Engineer: The target is ribosomal protein S18 acetylase RimI from Marinococcus.

Target sequence: MIRLVQEEDYEAVRRVAELTWEHTYKNLIPARTREAFIDAAYSKKMFDVKRGESIFLAAVTESVLIGYINVLQQEEAELAALYVLPEYQRAGWGQKLFDAGMEYISAEKKTVTVYVEEGNTRAEAFYEKQGFRETERFTEMFMATPLKTIKMERGLPR

Starting minibinder: SEIARRANSLVESLAEFREREKGNVAFLKSLDYSKLSEEEQEDALVLILVLKDFGVPPSFKKEQ

Backbone model:
Amino acid sequence: MIRLVQEEDYEAVRRVAELTWEHTYKNLIPARTREAFIDAAYSKKMFDVKRGESIFLAAVTESVLIGYINVLQQEEAELAALYVLPEYQRAGWGQKLFDAGMEYISAEKKTVTVYVEEGNTRAEAFYEKQGFRETERFTEMFMATPLKTIKMERGLPR
Amino acid sequence: SEIARRANSLVESLAEFREREKGNVAFLKSLDYSKLSEEEQEDALVLILVLKDFGVPPSFKKEQ
């Protein structure tokens, strides 16, 4: 099922974030840096901020939280995170989270943006299937081996 | 360091984070990367990653 992230989901959400970040960035970002990021962005305070001030939905199966989506709404919408535990991937959970997240976006928003690391062809293909198209590319300026990022955007139905 | 302080600052709301966003982006742009210690470079990366997690664009240089 897809539902709002609840206060008691803190440890489960943090665990999903830790596991997916390790898997994605183990060869790109030092372990100390990854740990410091998780401590800052997935502290209890920041978890509560996400719960109270953003679209924050969980995928739960057999009473286990196995993924989540976070969508930010400023001037327009941004898909900030969409993660599913590796053992639950390829079962449509990513699609269910995405569809639910898009339904929560305020009616006045006209676009949604996502940033995908260059070379992550599975994620890029997923978002292309959802109607996203590349609009820009960026290079991170503060890394020994700069990360390259693709900005993808999609219009939202009115 | 100030880099570390900014990277580890607690934020009580998205409104507070948004008020700091321009200041943190301006601070990152002011840094002389060649003068940063290894620890300072890692702290700067943490600050960048936190900003990205809350919707600040991931790069300060657009590719052509």

Analyst: All structures and binding changes here are predictions, not measurements.

Engineer: The first round is L28F+K52N. Binder L28 grazes target F142, and K52 forms a salt bridge with target E140. Does the pair improve or worsen binding?

Analyst: It worsens predicted binding, so the starting design remains the current lead. No reliable pose emerges. Losing the charge that pairs with E140 is a plausible cause, but neither replacement is isolated.

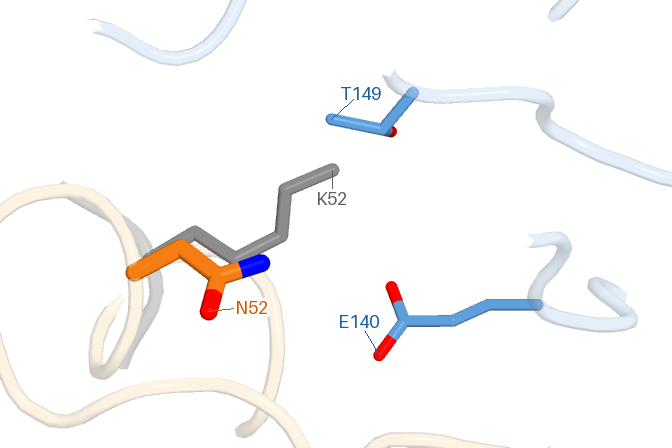
K52N is shown near target E140 and T149, with the old side chain gray, the new one orange and target residues blue. Only one of the repeated predictions is pictured each time, with dashes for its possible hydrogen bonds; the text goes by what most predictions agree on, which may be fewer bonds.

Engineer: Binder V11 rests on target M46, and V46, in helix 3, on target T33 and A36. In what direction, if any, would V11M+V46H move binding?

Analyst: Sharply downward in the prediction, with no dependable pose. Both side chains grow, so either could crowd the interface.

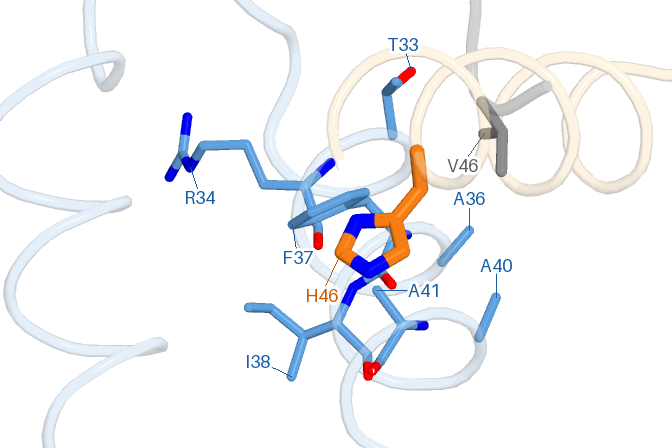
V46H is overlaid on the earlier design's pose, near target T33, A36, F37 and A40.

Engineer: Binder loop residue P58 lies against target Y115 and T149. Should I prioritize P58L?

Analyst: No particular reason; predicted binding is about the same. Leucine only brushes target F138, T139 and E140. Binder F60 gains packing on target E140 and M141 while binder Y33 and I48 lose target F142, so gains and losses may cancel.

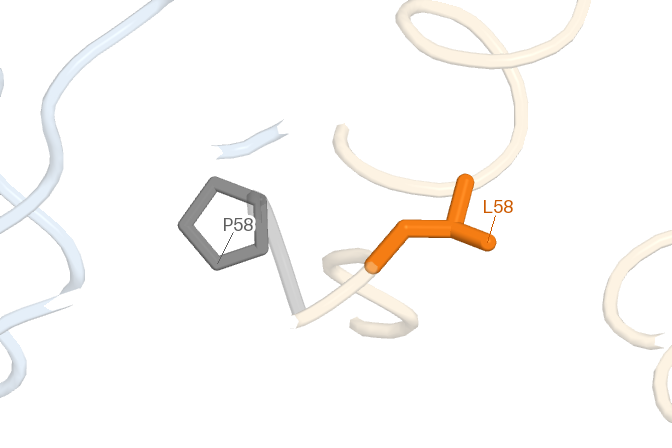
P58L is shown with the old binder laid onto the new pose.

Engineer: Binder V11 touches target M46, while D53 meets target F37 and forms a salt bridge with K50. Does V11L+D53Q help or hurt?

Analyst: It hurts predicted binding, and the pose is uncertain. Neutral glutamine cannot keep the salt bridge, which may matter, though the larger residue at 11 could also contribute.

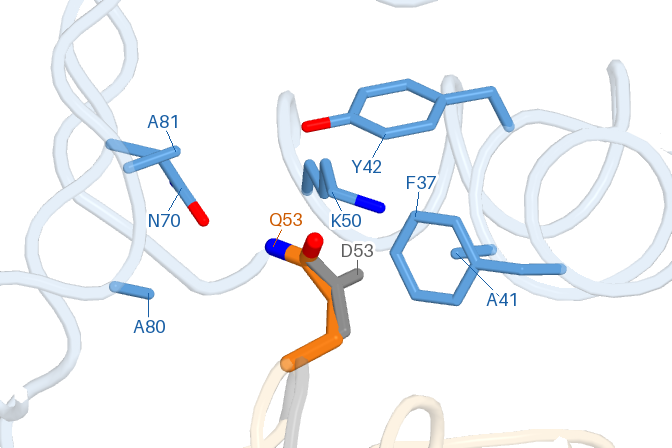
D53Q is shown with target residues including F37, A41 and K50.

Engineer: Which way would V46Y alone move binding, given that valine's contact with target T33 and A36?

Analyst: Steeply downward, as modelled, with no trustworthy pose. Both rings tried here accompany large losses, suggesting that the space against this target helix suits only a small side chain.

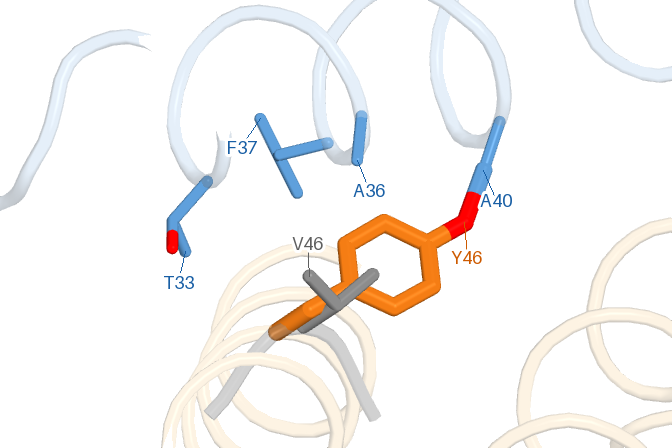
V46Y is shown beside target T33, A36, F37 and A40.

Engineer: Binder P57, in the loop after helix 3, only skims target Y115. Should I prioritize P57H?

Analyst: Yes; predicted binding rises greatly, and this becomes the current lead. Histidine hydrogen-bonds to target E78 and packs against E78, Y115 and F138. Its ring probably suits this spot by offering a polar group to the acid and a flat face to the aromatics. Binder Y33 and L45 also gain contact with target M141.

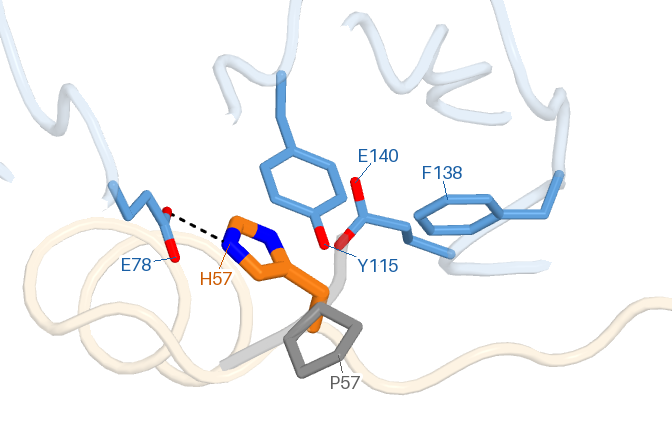
P57H is shown with target E78, Y115, F138 and E140.

Engineer: Binder S13 lightly touches target V49 and E53, and R18, in helix 2, hydrogen-bonds to target Q74. Does S13R+R18K improve or worsen binding?

Analyst: It worsens it in the prediction. R13 rests on target E53 and K18 keeps the hydrogen bond, but binder H57 loses its packing on target F138. That distant loss may matter; the local contacts don't explain the drop.

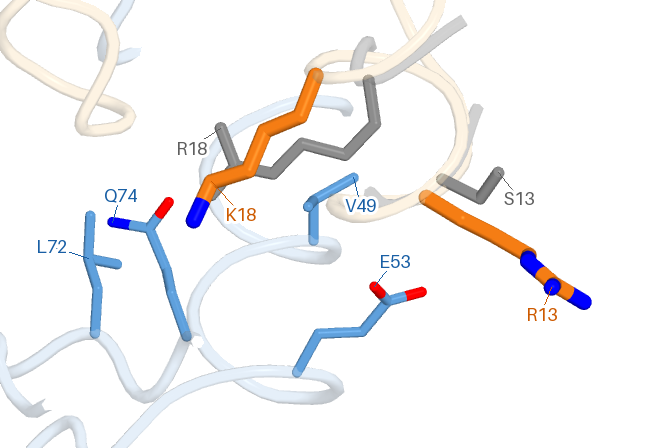
S13R+R18K is shown with target V49, E53, L72 and Q74.

Engineer: Binder E39, in helix 3, has only slight contact with target R32. Where would E39N move binding?

Analyst: Computed binding essentially stays put. Asparagine also just grazes R32, suggesting a peripheral position. Binder E42 gains a hydrogen bond to target T33, but the replacement is not kept.

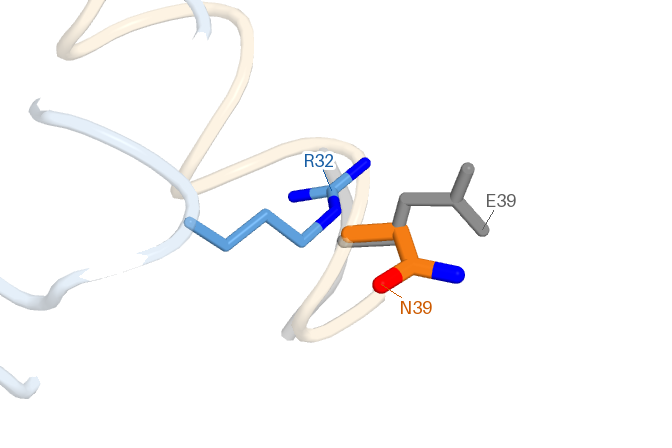
E39N is shown beside target R32.

Engineer: In the binder's tail, K61 forms a salt bridge with target E136 and leans on F138, while Q64 brushes target R137. Is K61G+Q64H worth prioritizing?

Analyst: Not particularly; expected binding hardly changes. G61 skims target T139 and H64 makes no lasting contact. Apparently neither original side chain is essential, despite the salt bridge.

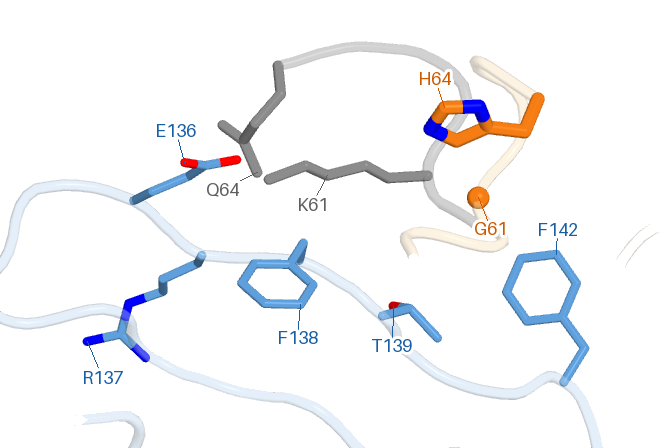
K61G+Q64H is shown with target E136, R137, F138, T139 and F142.

Engineer: Binder E12 forms a salt bridge with target K45. Binder L14 packs against target E53 and hydrogen-bonds to it through the backbone. Is binding better or worse with E12R+L14Q?

Analyst: Worse, by prediction. Q14 keeps both E53 contacts, but R12 only grazes target K45 and V49, and binder V11 loses target M46. Placing a positive charge beside a lysine is the likely problem, although Q14 may share the blame.

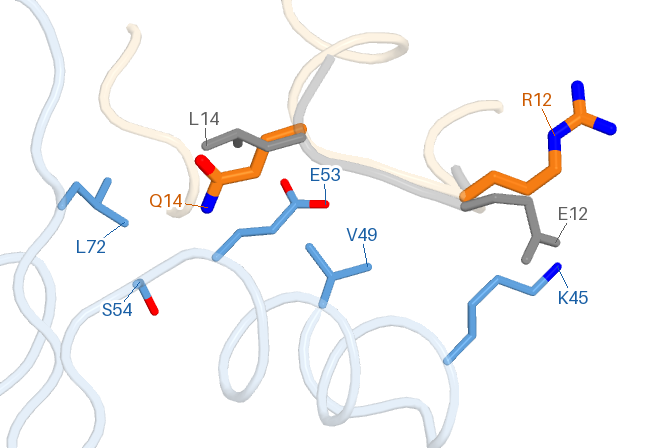
E12R+L14Q is shown with target residues including K45, V49 and E53.

Engineer: Binder P58 now skims target F138 and E140, and S59 rests on F138. In what direction would P58V+S59K move binding?

Analyst: Upward in the prediction, and both replacements join H57 in the current lead. K59 keeps the F138 contact and adds a salt bridge with target E136, while V58 touches only lightly. Binder E42 gains contacts with target P30 and T33. Lysine plausibly helps by reaching past the ring to the acid, but its effect is not separated from valine's.

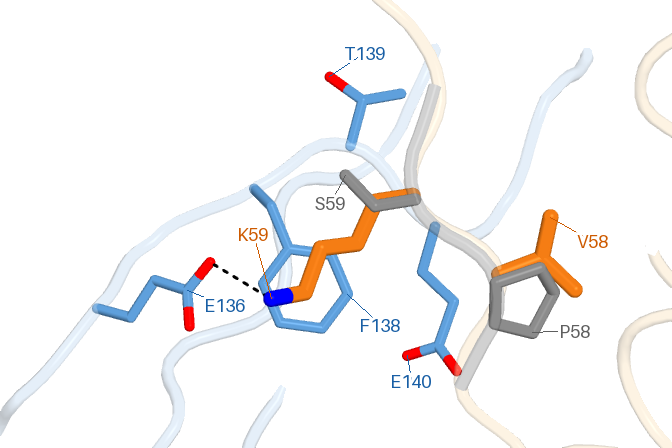
P58V+S59K is shown with target E136, F138, T139 and E140.

Engineer: Neither binder S9, in a loop, nor E21, in helix 2, has a stable target contact. Should I prioritize S9M+E21A?

Analyst: Yes; modelled binding rises, and both enter the current lead. M9 just brushes target M46, and A21 has no stable contact. Binder F17 now meets target M46, and binder D53 and F54 reach target A41, though some packing on target K45 goes. The benefit may be indirect, through how the binder sits, and cannot be assigned to either replacement.

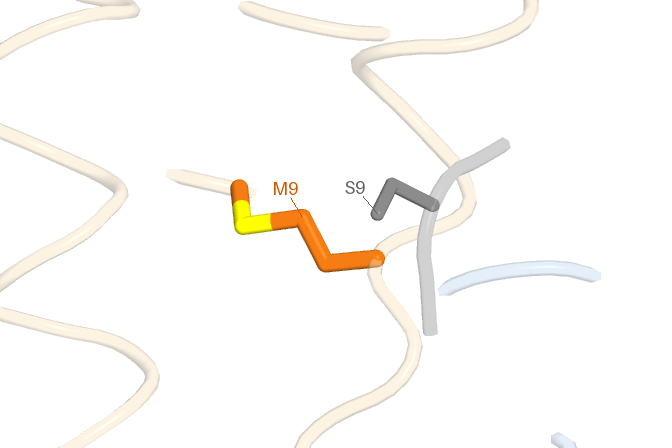
S9M is shown with no target residue close enough to draw.

Engineer: Binder R18 lies against target Q74 and hydrogen-bonds to it. Does R18L improve or worsen binding?

Analyst: Neither; it looks neutral in the prediction, so R18 stays. Leucine hardly reaches Q74, while binder E39 gains a salt bridge with target R32. The hydrogen bond may be worth little, or its loss may be offset.

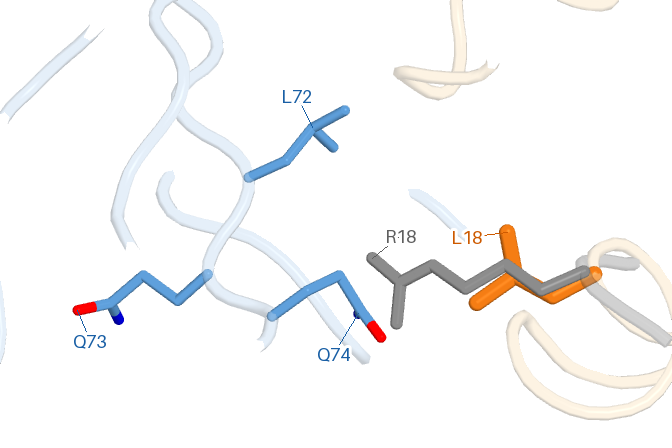
R18L is shown beside target L72, Q73 and Q74.

Engineer: Binder E39 grazes target R32, and L49, in helix 3, nestles against target W21, I29 and F37. Which way would E39H+L49D take binding?

Analyst: Downward, as computed. H39 still grazes R32, while D49 retains W21 and F37 but loses I29. Burying a charge in this hydrophobic patch is the likelier cause, since position 39 tolerates asparagine.

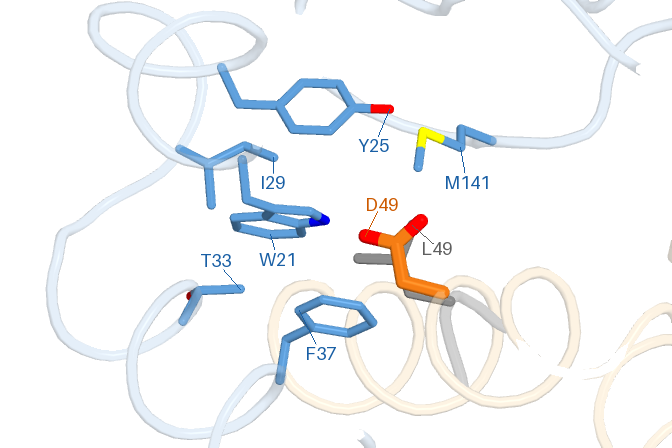
L49D is shown among target residues including W21, I29 and F37.

Engineer: Binder L49 occupies that patch, while F60 packs against target E140, M141 and F142 and shares a backbone hydrogen bond with T139. Should I prioritize L49W+F60G?

Analyst: No; predicted binding falls. Tryptophan keeps the patch and also reaches target E117 and L147, but glycine retains only the backbone bond. Binder E42 loses its hydrogen bond to target T33. The missing phenyl ring, a bulky tryptophan nudging helix 3, or both could be responsible.

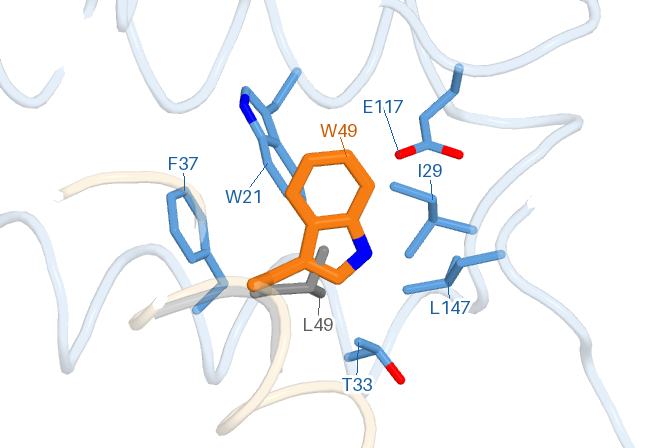
L49W is shown with target W21, I29, T33, F37, E117 and L147.

Engineer: Binder F54, in helix 3, contacts target A41, M46 and K50. Does F54L help or hurt?

Analyst: Neither; predicted binding is similar, and F54 stays. Leucine keeps M46 and K50 while losing A41, suggesting that a hydrophobic side chain suffices without a ring.

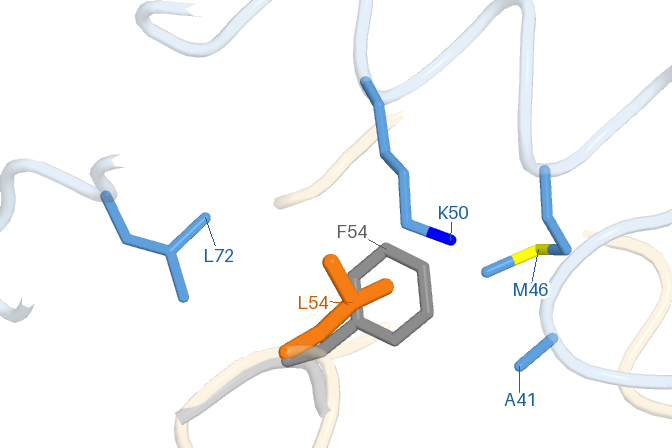
F54L is shown with target A41, M46, K50 and L72.

Engineer: Binder S13 brushes target V49 and E53. Binder E63 packs against target R137, shares a backbone hydrogen bond with it, and forms a salt bridge with target K148. In what direction, if any, would S13T+E63K move binding?

Analyst: No clear direction in the prediction, so the current lead stands. T13 keeps the light contacts, K63 has no steady partner, and binder K61 loses its backbone bond to target T139. This end of the tail probably contributes little.

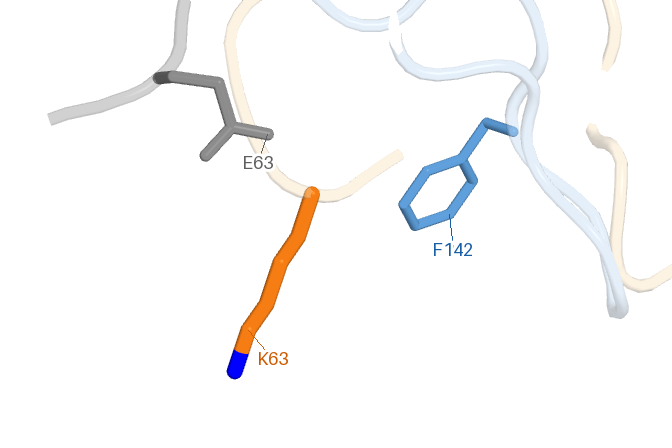
E63K is shown near target F142, with the old binder laid onto the new pose.

Engineer: Which design is best overall?

Analyst: The one carrying S9M+E21A+P57H+P58V+S59K. It is predicted to bind far better than the start, with a confidently modelled interface.

Its sequence: SEIARRANMLVESLAEFRERAKGNVAFLKSLDYSKLSEEEQEDALVLILVLKDFGVHVKFKKEQ

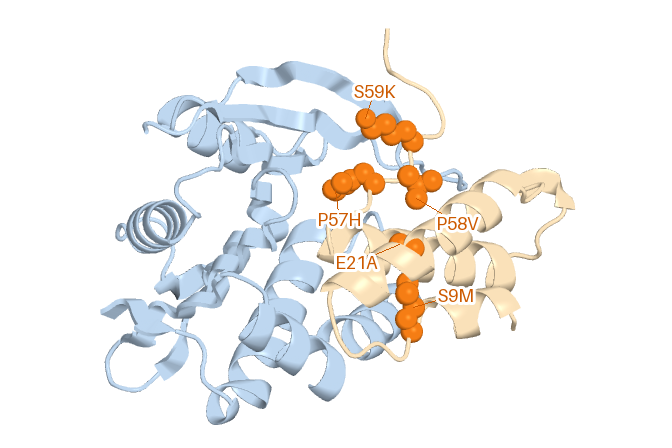
The whole final complex shows the target in pale blue and the binder in pale orange, with side chains that differ from the start as orange spheres.

Engineer: What does this target want from a binder?

Analyst: The predictions most clearly favor histidine at binder position 57, against target E78, Y115 and F138, and a compact valine at 46, against target T33 and A36.

Paired replacements give more tentative support to binder L49 on target W21, I29 and F37, and binder F60 along target E140 to F142. They also favor complementary charges: binder E12 and D53 facing target K45 and K50, and binder K52 and K59 facing target E140 and E136. Binder M9 and A21 help as a pair. Position 54 accepts phenylalanine or leucine, and positions 39, 61, 63 and 64 tolerate some change.

Above all, the predictions argue against a bulky ring at 46. Less certainly, they disfavor a charge at 49, glycine at 60, and removing or reversing the charges at 12, 52 and 53.